# Side-chain preferences of a minibinder against a MADF domain-containing protein

The target is a MADF domain-containing protein from ants of the tribe Attini, and the sequence used here may represent a single domain of it. The site is a largely helical surface that mixes hydrophobic side chains with polar and charged ones.

Target sequence: MNNCEDNDAIVSESLQSQDELLISIMFGKRALWDSNIPAKERSKLKKNDQWQEVYNLMGGVLNIKELKDRWRYLRDRFMKAHRAHTQYTPSGSAANSKTIPKFAHYQQMLFLTNTVTHAP

Starting minibinder, 70 residues: SREELDREFKTQVNWLVRRLRKYKAAGPSPRPKQLMRTVVKLIREFLSEFSEEYAGFKAEVEAIIEELTQ

Co-folded model of the target and the binder:
Amino acid sequence: MNNCEDNDAIVSESLQSQDELLISIMFGKRALWDSNIPAKERSKLKKNDQWQEVYNLMGGVLNIKELKDRWRYLRDRFMKAHRAHTQYTPSGSAANSKTIPKFAHYQQMLFLTNTVTHAP
Amino acid sequence: SREELDREFKTQVNWLVRRLRKYKAAGPSPRPKQLMRTVVKLIREFLSEFSEEYAGFKAEVEAIIEELTQ
Repeated sequence: MNNCEDNDAIVSESLQSQDELLISIMFGKRALWDSNIPAKERSKLKKNDQWQEVYNLMGGVLNIKELKDRWRYLRDRFMKAHRAHTQYTPSGSAANSKTIPKFAHYQQMLFLTNTVTHAP
Repeated sequence: SREELDREFKTQVNWLVRRLRKYKAAGPSPRPKQLMRTVVKLIREFLSEFSEEYAGFKAEVEAIIEELTQ
């Protein structure tokens, strides 16, 4: 009765689910991460507006400074994992399994390395 | 490109749908219920970005939302 896996899974996944939600929200706020969009769309006012939107969508559980700090942490962990993927495989290596540091959100954050454009 | 953008939105929507199912399975307590509302709002924002060729996917996702949030 106390339950079990369900309760433990909820507690242990709440931090992972918070990070996963933050990453999904950030994907939609391109001014905050995409240097390939026009500079006009990356102005300080646009960035400030988008951070307020992130705060609102996250339900106010973290303030904006905490959100910026968490995003920087996630981005830094992603970049470390991605750099290991691209730098660790010297010529002739095809070790695509254990050479990349494990980062739970790596696949979800791959958009940080893609060129995403608005095309007709 | 538009195709790349649609693929990235679809990837994020699929992640959010999986999360929505997990919150529903967690039961009706306040925290999962609040997270479900946030996830539904975000899914719908992303669905509005798709080109018309994704109309079937959009309809499928909306049906899932309706099922899970009754």

The binder's first helix runs along target residues S17, E20, S24 and F27 and also reaches Q108, F111 and N114. Its second helix meets target S24, I25, F27, G28, K29 and L57. All structures are computed models, so every effect on binding is a prediction rather than a measurement. Each candidate is made from, and compared with, the best design so far, called the incumbent.

## The two helices and their target-facing side chains

The first candidate, Q12→F/R19→V, is predicted to impair binding. In the starting design, binder Q12 hydrogen-bonds to target S24 and Q108, while binder R19 forms salt bridges with target E13 and E20. Phenylalanine instead rests against target S24, F27 and F111, and valine against E20. A new salt bridge from binder K22 to target E20 apparently does not make up for the lost polar bonds, although the cost cannot be assigned to either substitution.

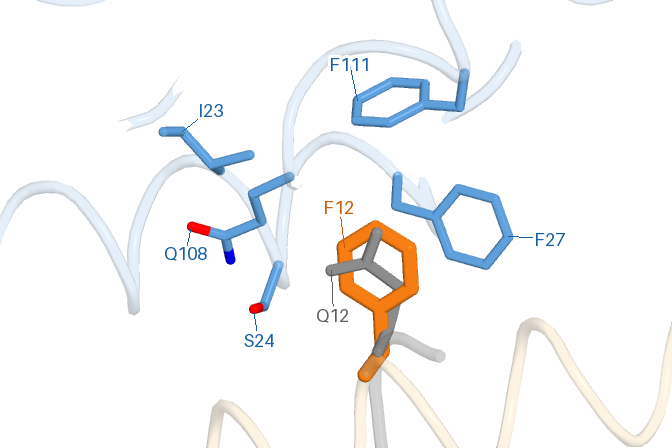
Q12→F with target I23, S24, F27, Q108 and F111, showing the old side chain in gray, the new one in orange and target residues in blue. These views use one predicted model apiece and draw its polar contacts as dashes; the text counts only contacts that most of the models share.

L16→Y, in the first helix, scores far below the incumbent. The leucine lies against target S24, whereas the tyrosine variant cannot be placed reliably on the target. The space beside this small serine may be unable to accommodate a rigid, hydroxyl-bearing ring.

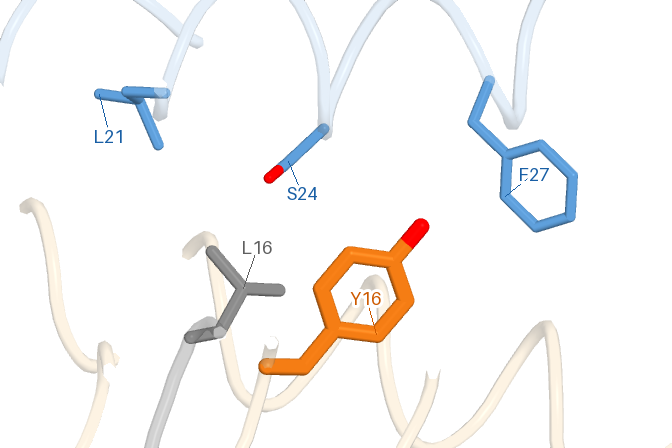
L16→Y beside target L21, S24 and F27.

With A26→I, predicted binding is essentially unchanged. The alanine, late in the first helix, has no consistent partner, and isoleucine reaches target V11. This peripheral hydrophobic contact seems to add little, and the substitution is not kept.

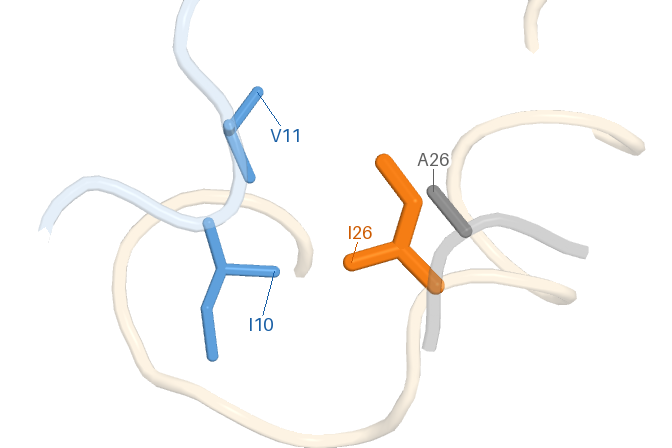
A26→I near target I10 and V11.

The Y23→L/T38→W candidate is expected to be a weaker binder. Binder Y23 has no lasting target contact, while T38, in the second helix, sits against target L57. The double variant has no dependable modeled position. Crowding by tryptophan is plausible, but an effect of removing the tyrosine cannot be excluded.

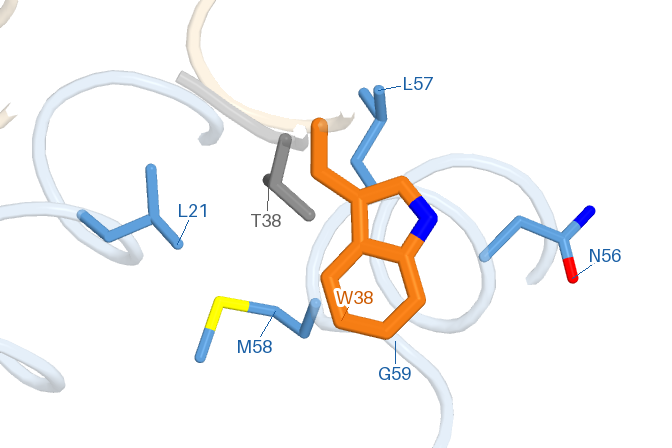
T38→W with target L21, N56, L57, M58 and G59.

## The surface around target S24, F27 and G28

For F46→N, the predicted effect is negative. This second-helix phenylalanine covers target S24, F27 and G28, whereas asparagine only grazes F27. Glycine leaves the target backbone exposed, and a broad ring probably covers such a shallow surface better than a short amide does.

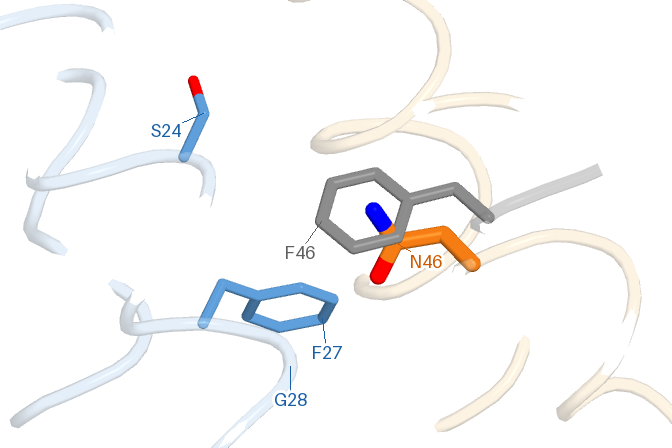
F46→N opposite target S24, F27 and G28.

F9→A/F46→Y is predicted to improve binding and becomes the incumbent. Tyrosine preserves the ring's contacts and adds hydrogen bonds to the backbone of target S24 and G28. In the first helix, binder A9 still touches target F27, although binder Q12 loses its hydrogen bond to target S24. The added hydroxyl is an attractive explanation, since it suits exposed backbone, but neither substitution is tested alone.

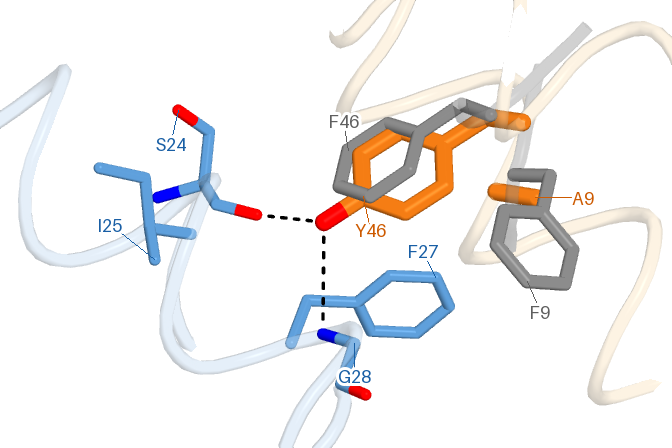
F46→Y and F9→A with target S24, I25, F27 and G28.

The pair L16→I/L42→Q is predicted to bind far more weakly. In the incumbent, binder L16 meets target S24 and binder L42 meets target I25, so the two binder helices engage adjacent residues. After substitution, no convincing complex emerges. Isoleucine branches closer to the backbone, and glutamine brings a polar group to a hydrophobic contact; either could disturb the fit.

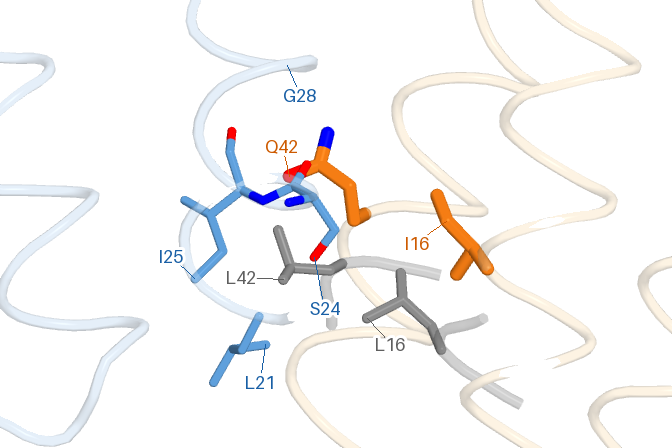
L42→Q and L16→I with target L21, S24, I25 and G28.

## The second helix and its first-helix neighbors

R31→N scores about level with the incumbent and is not retained. Neither side chain holds a steady contact with the target from this position early in the second helix, which is consistent with the indifference to length and charge.

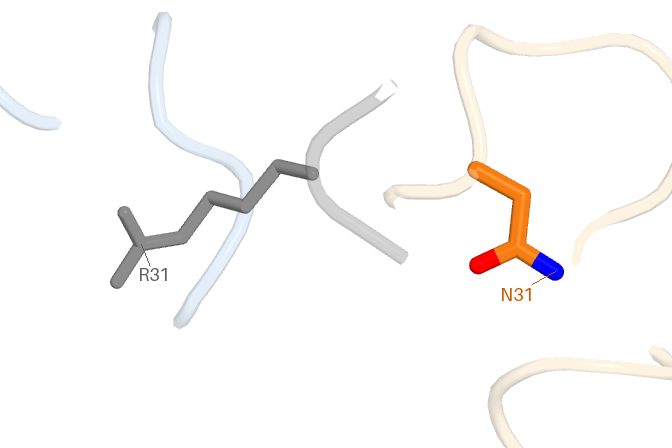
R31→N, with the old binder superimposed on the new pose and no target residue near enough to draw.

K41→M scores above the incumbent and is carried forward. The lysine, in the second helix, leans on target L57, yet methionine has no persistent target contact. The contacts therefore do not explain the gain.

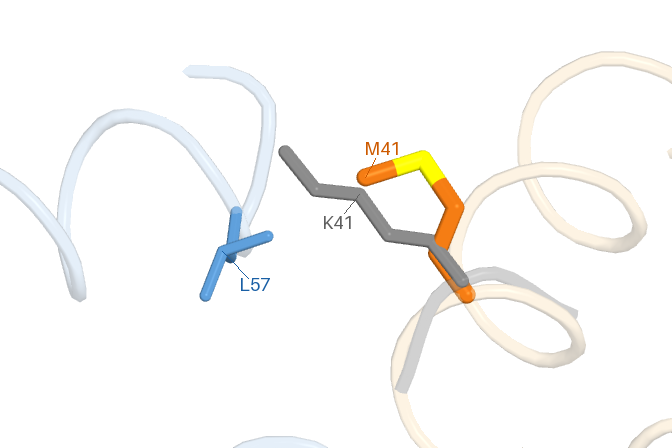
K41→M near target L57.

R19→S/Y46→E has a strongly negative predicted effect. Binder R19 had a hydrogen bond to target S17 and a salt bridge to E20, but serine scarcely reaches E20. Glutamate at binder position 46 still touches target F27 while losing the tyrosine's backbone hydrogen bonds, which in this incumbent involve target S24, I25 and G28. The binder also shifts, its Q12 losing a hydrogen bond to target Q108 and its K22 gaining a salt bridge to target E20. With both helices altered, the cost cannot be divided between them.

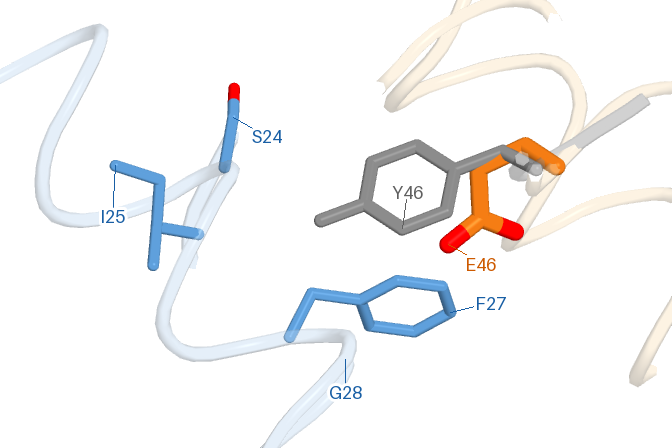
Y46→E facing target S24, I25, F27 and G28.

On its own, L42→E is predicted to impair binding severely. Leucine provides a nonpolar partner for target I25, and with glutamate the binder's placement becomes uncertain. The expense of burying a charge against a hydrophobic side chain is a likely cause.

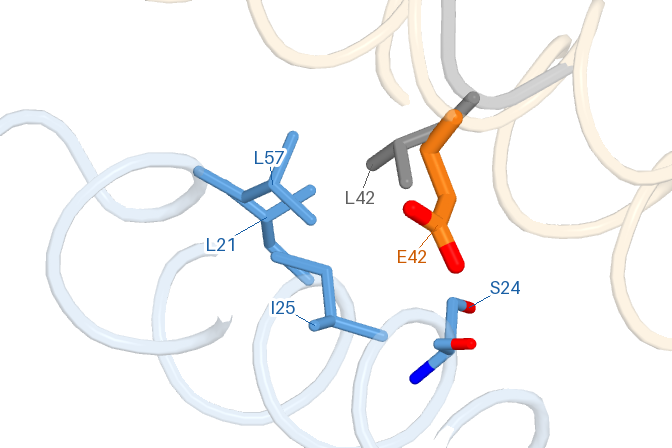
L42→E among target L21, S24, I25 and L57.

The candidate carrying Q12→M/Y46→W is expected to be a much weaker binder. Binder Q12 lies against target F27 and F111 and hydrogen-bonds to both the side chain and backbone of Q108, while binder Y46 bonds to the target backbone. Methionine lacks the amide, and tryptophan replaces the phenol with a larger ring system. Lost hydrogen bonds or added bulk may be responsible, but there is no reliable model of the complex to distinguish them.

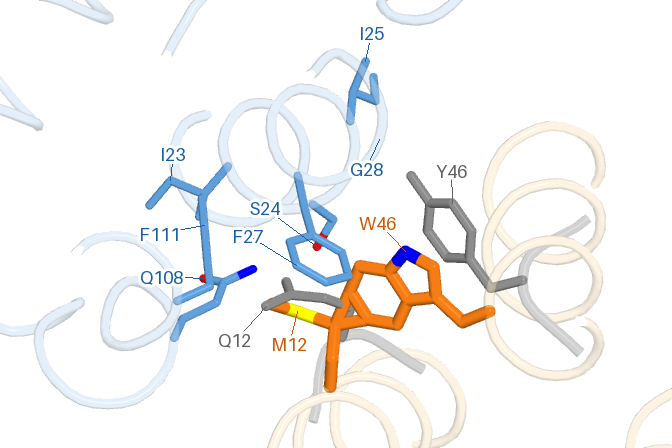
Q12→M and Y46→W with target I23, S24, I25, F27, G28, Q108 and F111.

L42→F scores far below the incumbent. The leucine's contact with target I25 gives way to an ill-defined binding arrangement, even though phenylalanine is also hydrophobic. Together with the glutamate result, this suggests that the position depends on leucine's size and shape as well as its nonpolar character.

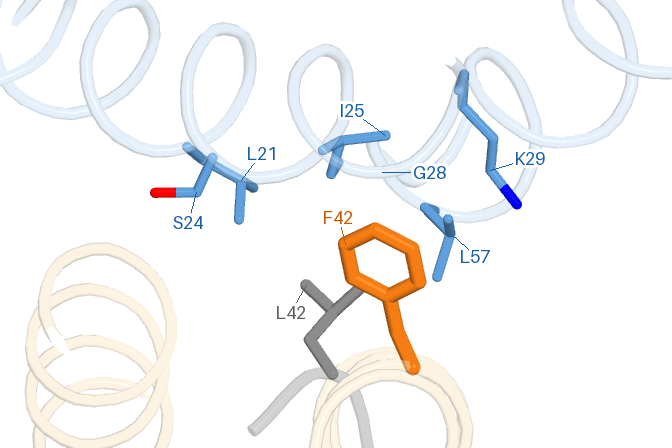
L42→F with target L21, S24, I25, G28, K29 and L57.

## The turn between the binder's helices

A26→E leaves predicted binding about where it was. Like alanine, glutamate finds no regular partner on the target. A contact appears elsewhere, between binder L5 and target V116, without evident benefit, and the incumbent stands.

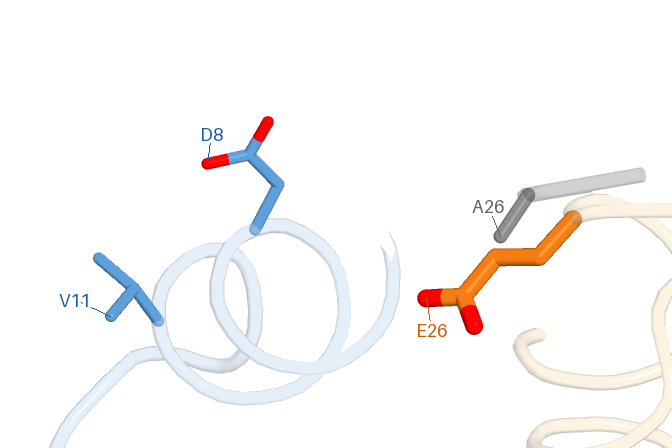
A26→E near target D8 and V11.

For R31→Y, the predicted effect is neutral. Arginine here only brushes target M58, G59 and V61, whereas tyrosine settles against target V11. Binder E8 gains a hydrogen bond to target N114, and binder R19 and Y23 gain polar contacts with target E13. Additional modeled contacts thus need not mean a better design, and arginine stays.

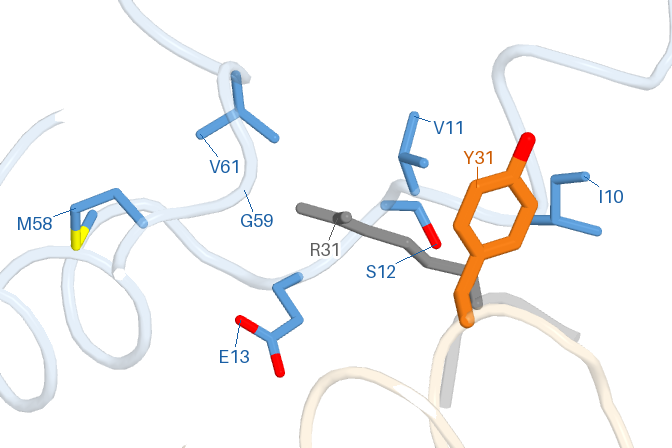
R31→Y with target I10, V11, S12, E13, M58, G59 and V61.

S29→T, in the connecting loop, is expected to bind about as well as the incumbent and is not adopted. Neither small hydroxyl-bearing residue engages the target consistently. Binder E8 loses a contact with target L110 at no apparent cost.

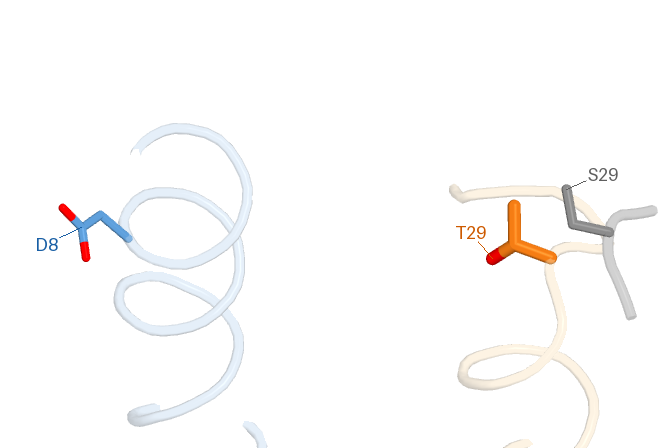
S29→T near target D8.

## The face of the first helix

With L16→H, the binder is predicted to bind much more weakly. Leucine's contact with target S24 is exchanged for a complex that cannot be modeled with confidence. Histidine and tyrosine both put a flat ring with polar atoms here, and their shared outcome suggests a snug space suited to an aliphatic side chain.

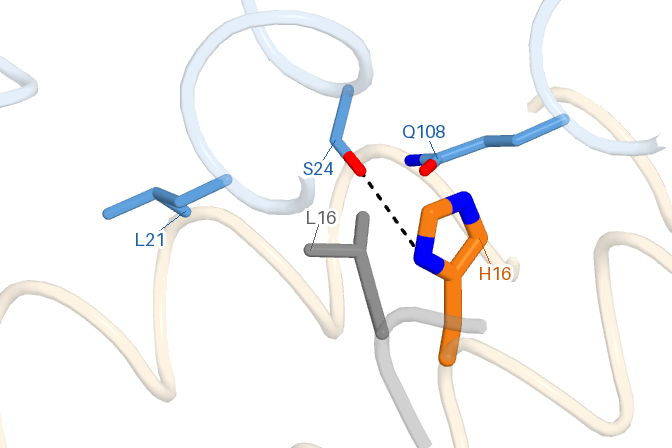
L16→H beside target L21, S24 and Q108.

The predicted effect of R19→L is positive, and this candidate becomes the incumbent. Arginine's hydrogen bond to target S17 and salt bridge to E20 disappear, but leucine nestles against both residues and also reaches target L21. Binder E8 gains a hydrogen bond to target N114 as well. Hydrophobic packing may be worth more here than polar bonds that compete with water. The earlier valine, which is shorter, touched only target E20, although its effect is confounded with that of Q12→F.

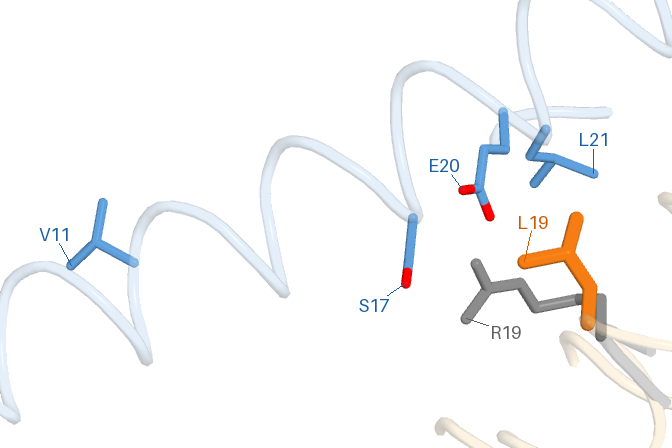
R19→L with target V11, S17, E20 and L21.

E8→Q/W15→L makes no appreciable difference to predicted binding and is not kept. Glutamine maintains the glutamate's packing against target F27, F111 and N114 but lacks the hydrogen bond to N114. Leucine keeps the tryptophan's contact with target Q108 and loses that with E20. Elsewhere, binder R31 bonds to the backbone of target G59, and binder Q12 parts from target F111. Both substitutions may be tolerated, or their effects may offset each other.

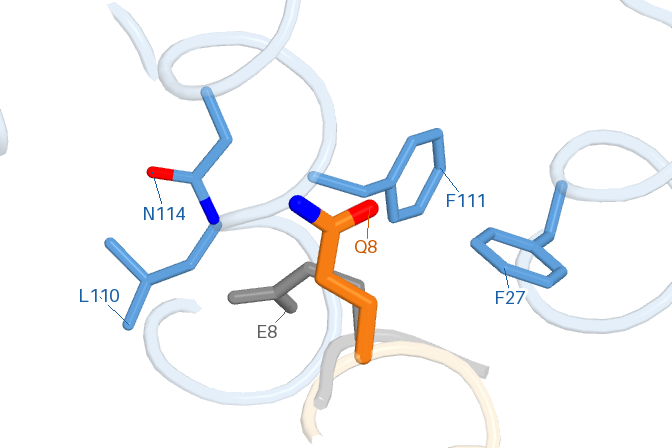
E8→Q with target F27, L110, F111 and N114.

## The interface as a whole

The best design of the series carries F9→A/R19→L/K41→M/F46→Y. It is predicted to bind far more tightly than the starting design, and its interface is modeled with confidence.

Final sequence: SREELDREAKTQVNWLVRLLRKYKAAGPSPRPKQLMRTVVMLIREYLSEFSEEYAGFKAEVEAIIEELTQ

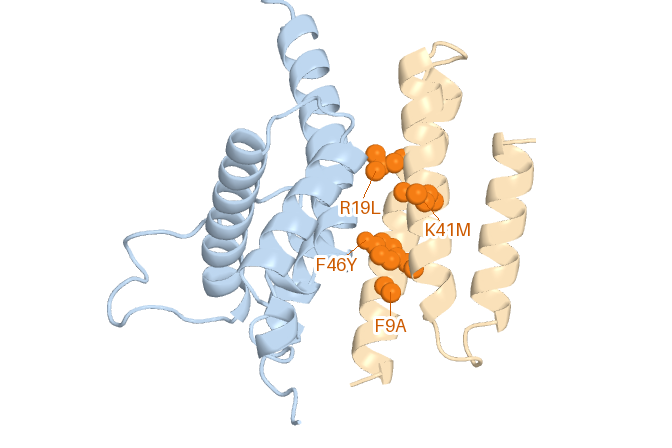
The final complex, with the target in pale blue, the binder in pale orange and side chains that differ from the start as orange spheres.

The predictions favor leucine at binder positions 16 and 42, against target S24 and I25. Rings are best avoided at both, as is a negative charge at 42. At binder position 19, leucine is preferred to arginine, probably because it spans target S17, E20 and L21. Binder position 46 appears to need a ring over target F27 and G28, with tyrosine also offering hydrogen bonds to the backbone. Asparagine is disfavored there, and glutamate and tryptophan fare poorly in combination with other substitutions.

The case for keeping binder Q12, which bonds to target Q108, and a small residue at binder position 38, beside target L57, rests on paired substitutions only. The same limit applies to alanine at binder position 9 and to the apparent latitude at 8 and 15. Methionine is favored over lysine at 41 without a clear structural reason, while the substitutions tried at 26, 29 and 31 make little difference. Overall, the models favor closely fitted aliphatic side chains along the target helix, flanked by a glutamine and a tyrosine that both pack against the target and hydrogen-bond to its backbone.